Mutating a two-helix minibinder against an arginine repressor

The starting design was an 81-residue minibinder that laid two helices against the arginine repressor of an Oscillospiraceae bacterium. The structures and binding effects described here may be plausible, but all were computed and none was measured.

Target sequence: MTKSNRLMLIKDIVENNTISTQQDLMNYLSEHGFEITQATVSRDMKELGLTKALNENGVYCYRLPKSASTNEVISKFRRIFRESVISLKISGNIVIIKCFTGMGNAACEALDIMEFEQILGTIAGDNTIFAVVESADKGEELISELNKLLGV

Starting binder sequence: SPPSSRLRAILKRFYRFLEQIYQRFFRIYEDFQLLLYRYREEGEDEEEERAIERIVEFLDYLLDILDDMMDEVEEEIEAAQ

In silico complex, binder last:
């Protein structure tokens, strides 16, 4: 309850003011009766996804992310996929994704969450994913997209 | 002091230790996020940008672990009342 009110207040402060330092934010919170530690403010800022960016006046200030929950989820699953996958191959309308042993299901879950339109369905084994696509052309499109995730 | 009071004091001291660690990693995390932001604005070197992105992702993960530990310790402090 008190945490929820604090998070709402932090959002309001950041949206309506130029907040360039953690101390600025703590000063505003103190004015509204919240006497909390620097670490607590940092945990709140992390939870809200606050980052510094340049505003219209060329000043670095804290901002809320546009699609914080969506970007956060995708970023975590992108990392899981990147660290799980060994190689990509195509056979007709099947894209074959080889994974480290034991990582097939985790990588497949990550792949499913990213919702690639080219994929009709997936099956995961212990170290291999078959992603079925509509055509070989769609398979090559999918491989191109997946290579971007893998940093190739 | 009573045994439950002594346990609570120990747990609170550990919590403050975790707070110090969290704050240090959070500052590093912010520094790399800002560096990543500037690399994306300049478009200068995709390999360096990706390396910085991986560092940010690792720090994000470490902060999540610390956050979970602090939540767990907080629950133990409450249980020790």
């Amino acid at each position: 309850m008190t945490k929820s009110n604090r998070l709402m207040l932090i959002k309001d402060i950041v949206e309506n003011n130029t907040i360039s330092t953690q101390q600025d934010l703590m000063n505003y919170l103190s004015e509204h009766g919240f006497e909390i530690t620097q670490a607590t403010v940092s945990r709140d800022m992390k939870e809200l996804g606050l980052t510094k960016a340049l505003n219209e006046n060329g000043v670095y200030c804290y901002r809320l992310p546009k699609s914080a929950s969506t970007n956060e989820v995708i970023s975590k699953f992108r990392r899981i996929f990147r660290e799980s996958v060994i190689s990509l191959k195509i056979s007709g309308n099947i894209v074959i994704i080889k994974c480290f042993t034991g990582m097939g299901n985790a990588a497949c879950e990550a792949l499913d969450i990213m919702e690639f339109e080219q994929i009709l369905g997936t099956i995961a084994g212990d170290n291999t994913i078959f992603a079925v696509v509509e055509s070989a052309d769609k398979g090559e499109e999918l491989i191109s997209e997946l290579n971007k995730l893998l940093g190739v | 002091s009573p045994p439950s009071s002594r346990l609570r004091a120990i747990l609170k001291r550990f919590y403050r230790f975790l707070e110090q660690i969290y704050q240090r990693f959070f500052r590093i995390y912010e520094d790399f996020q800002l560096l990543l932001y500037r690399y994306r604005e300049e478009g200068e070197d995709e390999e360096e940008e990706r390396a910085i992105e991986r560092i940010v992702e690792f720090l994000d993960y470490l902060l999540d672990i610390l956050d979970d530990m602090m939540d767990e310790v907080e629950e133990e402090i409450e249980a020790a009342q």

Helix 1 of the binder ran along the target helix carrying Ser42, Arg43, Met45 and Lys46, presenting its own Tyr22, Phe26 and Tyr29, then continued to the target strands around Ala53, Tyr60 and Tyr62. Helix 2 paired Asp60 and Asp64 with target Lys46, and Asp67 and Asp71 with target Arg43. Each round was compared with the parent sequence, meaning the best design up to that point. All mutations were in the binder.

Round 1 combined Phe26Leu, Glu57Lys and Leu63Ala, and predicted affinity decreased sharply. Phe26 had rested against target Ser42, Met45 and Lys46, and Leu63 against the same lysine, while Glu57 had no regular partner. The variant could not be placed reliably, perhaps because two smaller side chains left that patch poorly covered.

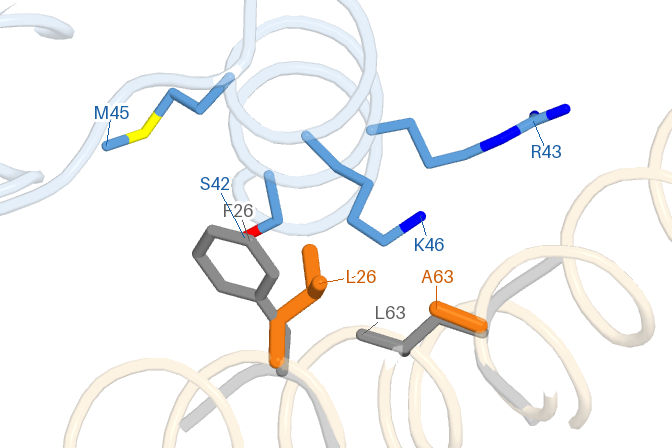
Phe26Leu and Leu63Ala overlaid on the parent pose near target Ser42, Met45 and Lys46, with old side chains gray, new ones orange and target residues blue. The close-ups each come from a single predicted structure, whose polar contacts are dashed; the description keeps to bonds found in a majority of the models.

In round 2, Tyr37Phe and Tyr61Asn were predicted to weaken binding. Phe37 still lay against target Ala53 and Tyr60 but, lacking a hydroxyl, lost the hydrogen bond to the target's Leu54 backbone. Position 61 made no lasting contact either way. Elsewhere, binder Arg38 gained a hydrogen bond to target Tyr60, and binder Asp60 stopped packing against target Lys46, so the hydroxyl was only one possible cause.

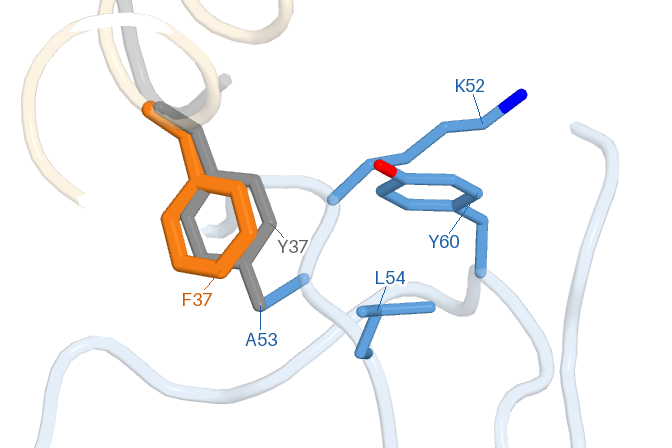
Tyr37Phe beside target Ala53, Leu54 and Tyr60.

Tyr61Glu and Asp71Tyr, in round 3, were expected to reduce affinity greatly. Tyr61 had been outside the interface, but Asp71 had formed a salt bridge with target Arg43, which a neutral, bulky tyrosine cannot reproduce. That may explain why no dependable binding mode emerged.

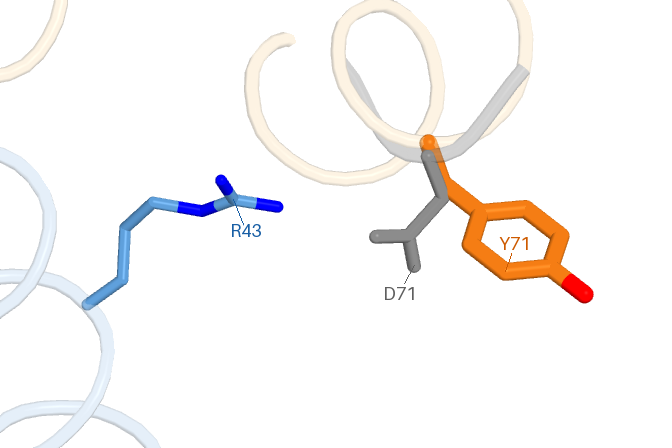
Asp71Tyr with target Arg43.

Round 4 introduced Glu30Asp, Arg38Gln and Glu72Ala, and predicted affinity increased. The shorter Asp30 kept both the hydrogen bond and the packing with target Tyr62. Binder Gln38 lay against target Tyr60 as the arginine had and added a hydrogen bond, while position 72 stayed out of the interface. Binder Gln33 and Leu34 also gained contacts with target Thr51 and Lys52, respectively, suggesting that shorter side chains let helix 1 settle against the strands. This variant became the parent sequence.

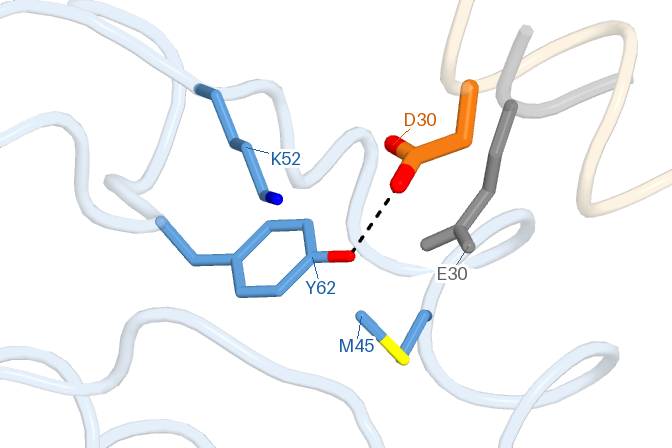
Glu30Asp among target Met45, Lys52 and Tyr62.

With Tyr22Glu and Phe26Ile in round 5, binding was predicted to weaken severely. The two rings had together covered target Ser42, Arg43, Met45 and Lys46, and without them the binder's placement was uncertain. An acid near Arg43 might look attractive, but it apparently could not make up for the lost aromatic surface.

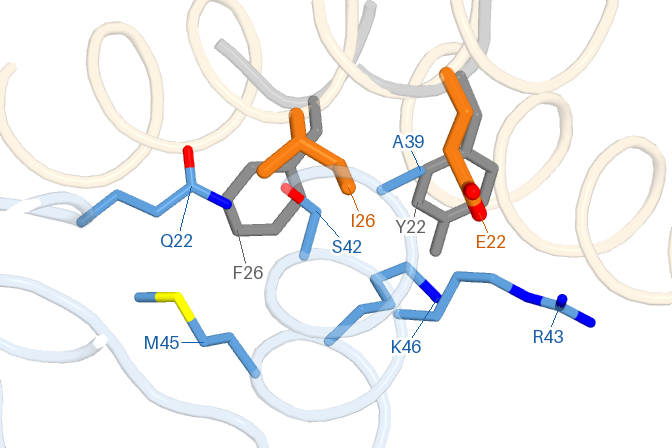
Tyr22Glu and Phe26Ile superimposed on the parent pose, with target Ser42, Arg43, Met45 and Lys46.

Round 6 tried Tyr22Phe, Tyr37Phe and Asp67Gly, which brought a large decrease in predicted affinity. Both rings kept and extended their packing, but position 37 lost its hydrogen bond to target Leu54. Gly67 retained the backbone hydrogen bond to target Arg43 without the salt bridge, and binder Tyr15 also let go of that arginine. A new salt bridge from binder Asp30 to target Lys52 did not compensate. A looser hold on Arg43 probably contributed, as may glycine's poor fit in helices.

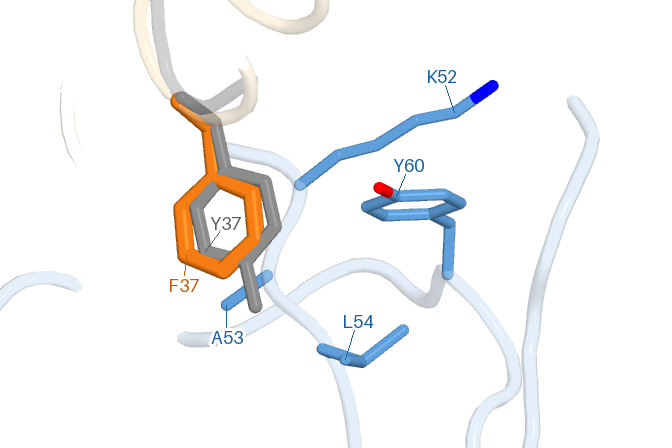
Tyr37Phe near target Ala53, Leu54 and Tyr60, with the old binder overlaid on the new pose.

Leu63Trp and Met70Gln followed in round 7 and were expected to reduce affinity substantially. Leu63 and Met70 had supplied nonpolar surface for target Lys46 and Arg43, whose long side chains are partly hydrocarbon. No trustworthy complex was obtained; tryptophan may have been too large, or glutamine too polar.

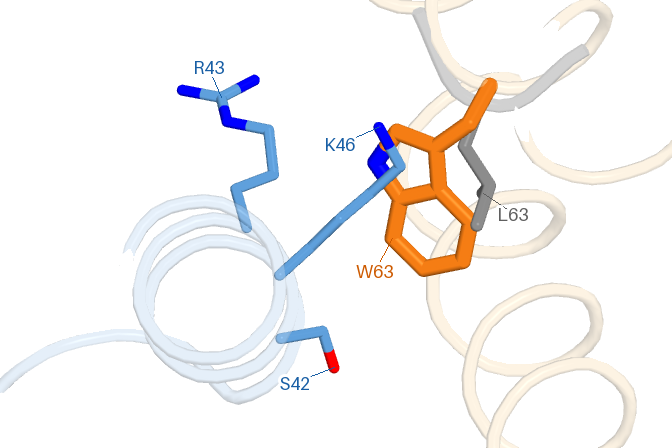
Leu63Trp next to target Ser42, Arg43 and Lys46.

In round 8, Tyr22Phe and Gln23Ile left predicted affinity about the same. Phe22 kept the contacts with target Ser42 and Arg43 and also reached Lys46. Ile23 gave up hydrogen bonds to target Gln22 and Ser42, but sat against target Gln38 and now Ala39. Added packing may have balanced the lost polar bonds, and the hydroxyl at position 22 appeared dispensable. The parent sequence was retained.

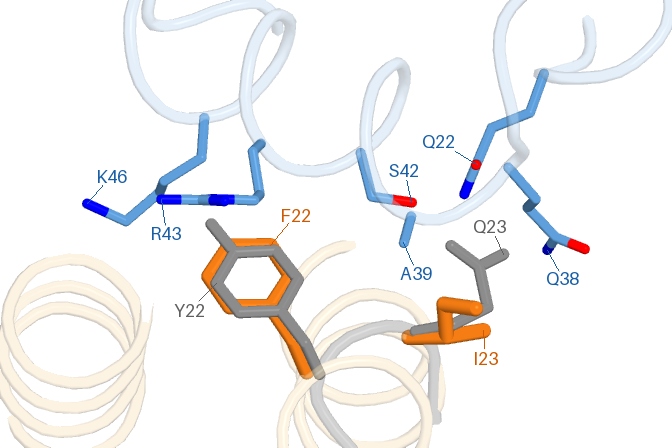
Tyr22Phe and Gln23Ile facing target Gln22, Gln38, Ala39, Ser42, Arg43 and Lys46.

Round 9 paired Ile28Pro with Asp60Ser and was predicted to strengthen binding. Ser60 made a hydrogen bond to target Lys46 in place of the aspartate's salt bridge and packing, and binder Phe26 lost touch with that lysine. Position 28 had no consistent target contact before or after. The contacts did not explain the gain, particularly as proline usually strains a helix. Both mutations were carried forward.

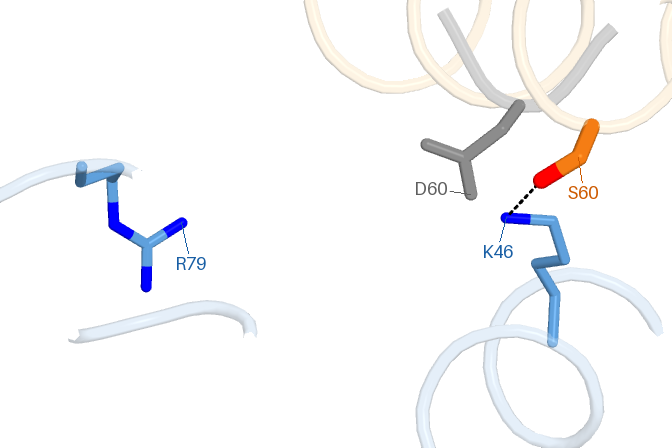
Asp60Ser with target Lys46 and Arg79.

For Tyr22Met and Tyr37Asp in round 10, predicted affinity decreased steeply. Tyr22 had covered target Ser42 and Arg43, while Tyr37 had engaged target Ala53, Leu54 and Tyr60. The variant found no convincing position, plausibly because helix 1 lost a ring at two separate patches.

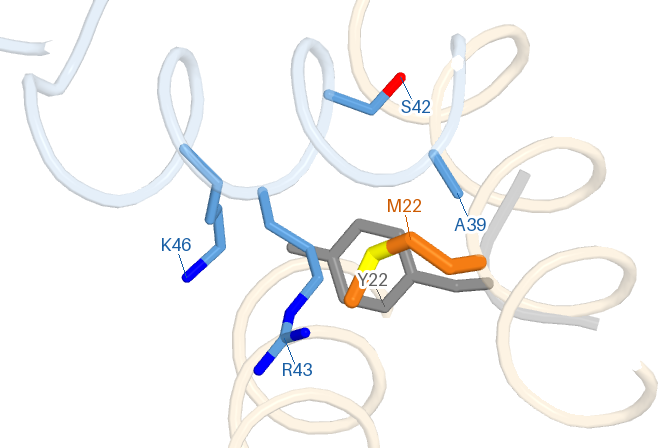
Tyr22Met laid over the parent pose near target Ala39, Ser42, Arg43 and Lys46.

Round 11 made Phe26Ser, Leu63Tyr and Asp67Glu, a set expected to reduce affinity by a wide margin. Phe26 had contacted target Ser42 and Met45, Leu63 target Lys46, and Asp67 target Arg43. The new arrangement was too uncertain to read. Serine offers little packing surface, and the other two replacements may have been too long, even though glutamate preserved the charge.

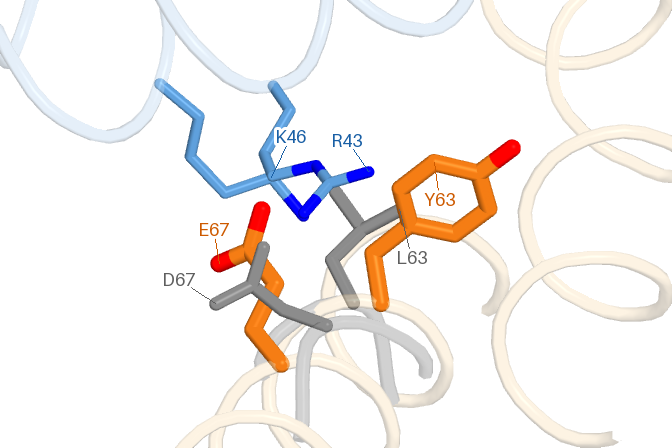
Asp67Glu and Leu63Tyr beside target Arg43 and Lys46.

Ser5Asn and Ala80Leu, in round 12, made essentially no difference to predicted affinity. Both sat near the ends of the binder, where neither old nor new side chains engaged the target steadily. They were not kept.

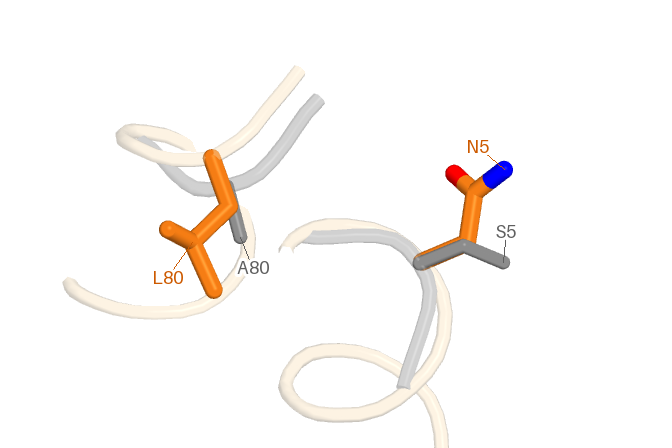
Ser5Asn and Ala80Leu with the old binder overlaid on the new pose and no target residue near enough to draw.

In round 13, Leu34Phe and Asp71Glu were predicted to weaken binding. Phe34 touched target Lys52 and Tyr60, as leucine had, but nearby binder Gln38 lost its hydrogen bond and packing with that tyrosine. Glu71 only grazed target Arg43 instead of forming a salt bridge, and binder Asp67 lost its backbone hydrogen bond there. Each larger side chain may have disturbed its neighbors despite similar chemistry.

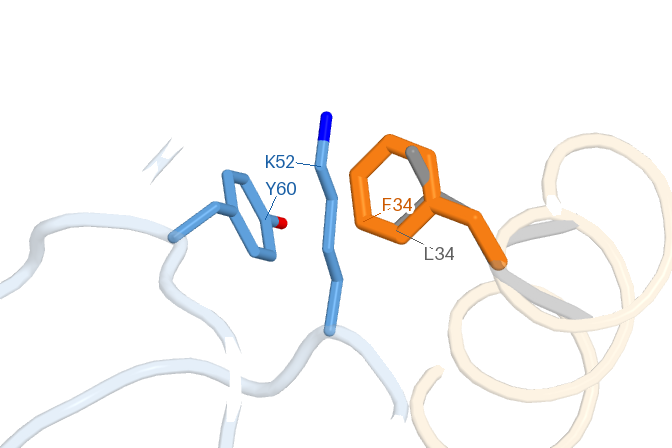
Leu34Phe near target Lys52 and Tyr60, with the old binder superimposed on the new pose.

Round 14 brought Glu19Trp, Tyr22Asp and Met70Asp, and predicted affinity decreased markedly. The original residues had contacted target Thr37, Ala39, Ser42 and Arg43, but the binder now sat differently. Trp19 had no stable partner, Asp22 lay against target Gly102 and near Asp126, and Asp70 approached target Glu83. Losing the old contacts probably displaced the binder, and its new position put like charges together.

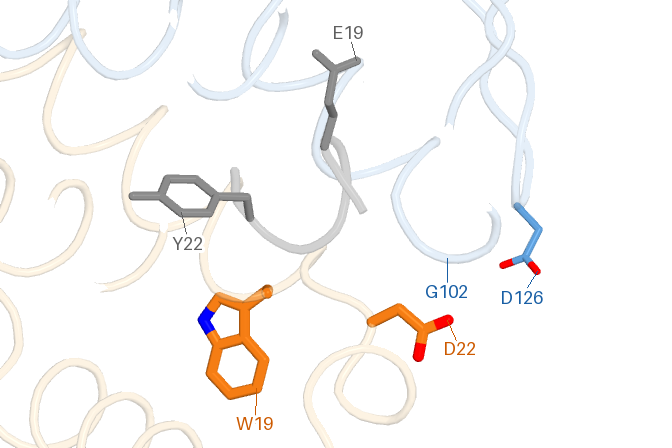
Tyr22Asp and Glu19Trp with target Gly102 and Asp126, the old binder laid over the new pose.

Tyr22Ile and Asp71Thr, tested in round 15, were expected to reduce affinity strongly. Ile22 touched target Ala39 and Arg43 but no longer Ser42, and Thr71 offered Arg43 a hydrogen bond in place of a salt bridge. Binder Glu74 picked up a salt bridge to that arginine, while binder Gln38 lost its packing with target Tyr60. The substitute charge pair seemingly could not offset the losses.

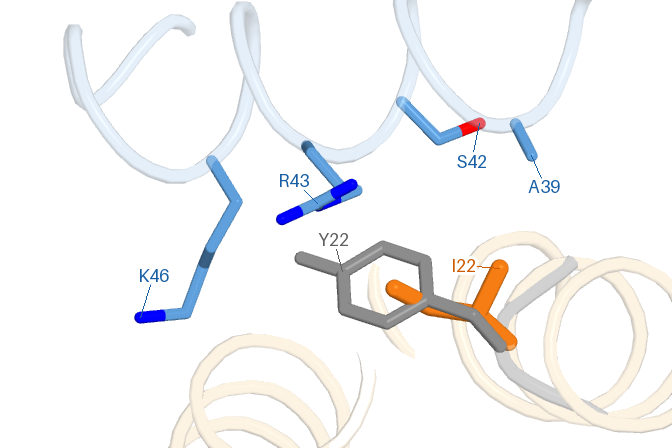
Tyr22Ile among target Ala39, Ser42, Arg43 and Lys46.

Round 16 combined Arg27Asn and Gln33Asn, which were expected to enhance affinity. Arg27 had lacked a regular contact, and Asn27 only brushed target Gln22. Asn33 stayed against target Thr51 with a shorter side chain, and binder Phe26 gained packing with target Gln22. A closer fit of helix 1 was a possible reason, though the contact changes were small. This became the parent sequence.

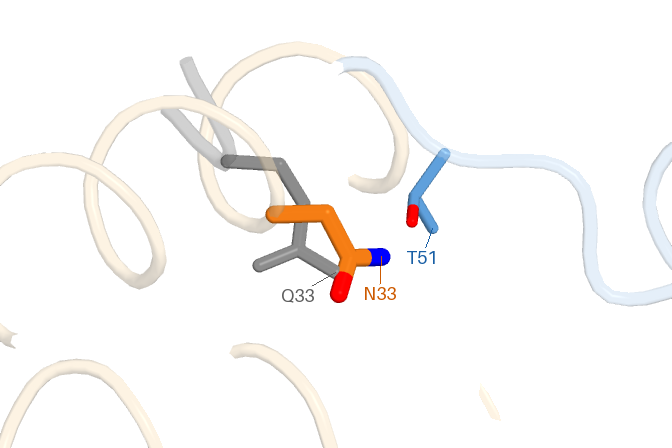
Gln33Asn beside target Thr51.

In round 17, Phe26Gln, Gln38Ala and Asp71Lys were predicted to weaken binding drastically. They removed the ring that met target Gln22, Ser42 and Met45, deleted the amide bonded to target Tyr60, and reversed the charge facing target Arg43. Any of these could have contributed, and the variant had no reliable placement.

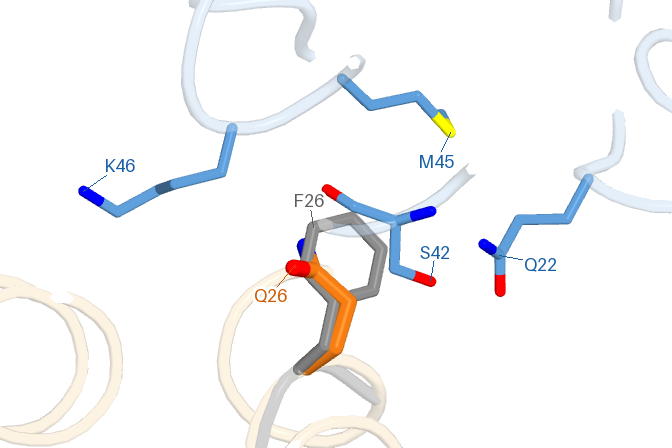
Phe26Gln overlaid on the parent pose with target Gln22, Ser42, Met45 and Lys46.

The best design overall came from round 16, with predicted affinity far above that of the start. It carried Arg27Asn, Ile28Pro, Glu30Asp, Gln33Asn, Arg38Gln, Asp60Ser and Glu72Ala. These arrived in groups, so none could be credited alone.

Final binder sequence: SPPSSRLRAILKRFYRFLEQIYQRFFNPYDDFNLLLYQYREEGEDEEEERAIERIVEFLSYLLDILDDMMDAVEEEIEAAQ

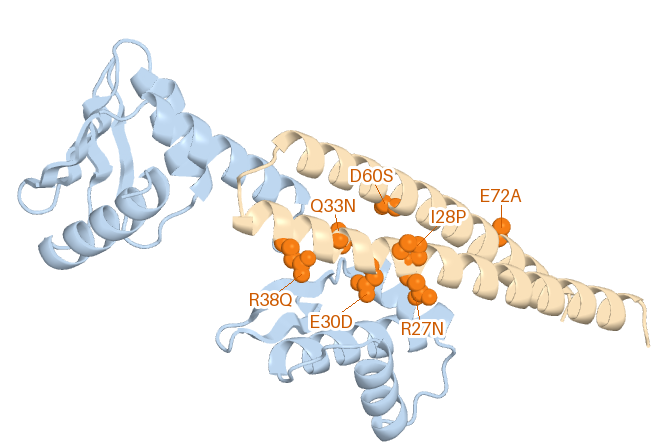
The final complex, with the target pale blue, the binder pale orange and side chains that differ from the start as orange spheres.

Against the target's helix, the predictions favored aromatic side chains at binder positions 22 and 26. Phenylalanine could stand in for Tyr22 in one setting, whereas every variant lacking either ring fared much worse, always alongside other mutations. They also favored surrounding each of the two basic target residues with both acids and nonpolar surface: binder Asp67, Asp71 and Met70 for target Arg43, aided by a hydrogen bond from binder Tyr15, and binder Asp64, Leu63 and Tyr29 for target Lys46. A small polar serine sufficed at binder position 60.

Along the target's strands, the predictions favored compact polar residues at binder positions 30, 33 and 38, leucine at 34, and a tyrosine at 37 able to bond to the target's Leu54 backbone. The changes they argued against were stripping rings from the contact face of helix 1, making binder Leu63 much larger or smaller, making Met70 polar, and neutralizing, reversing or even lengthening the aspartates facing target Arg43.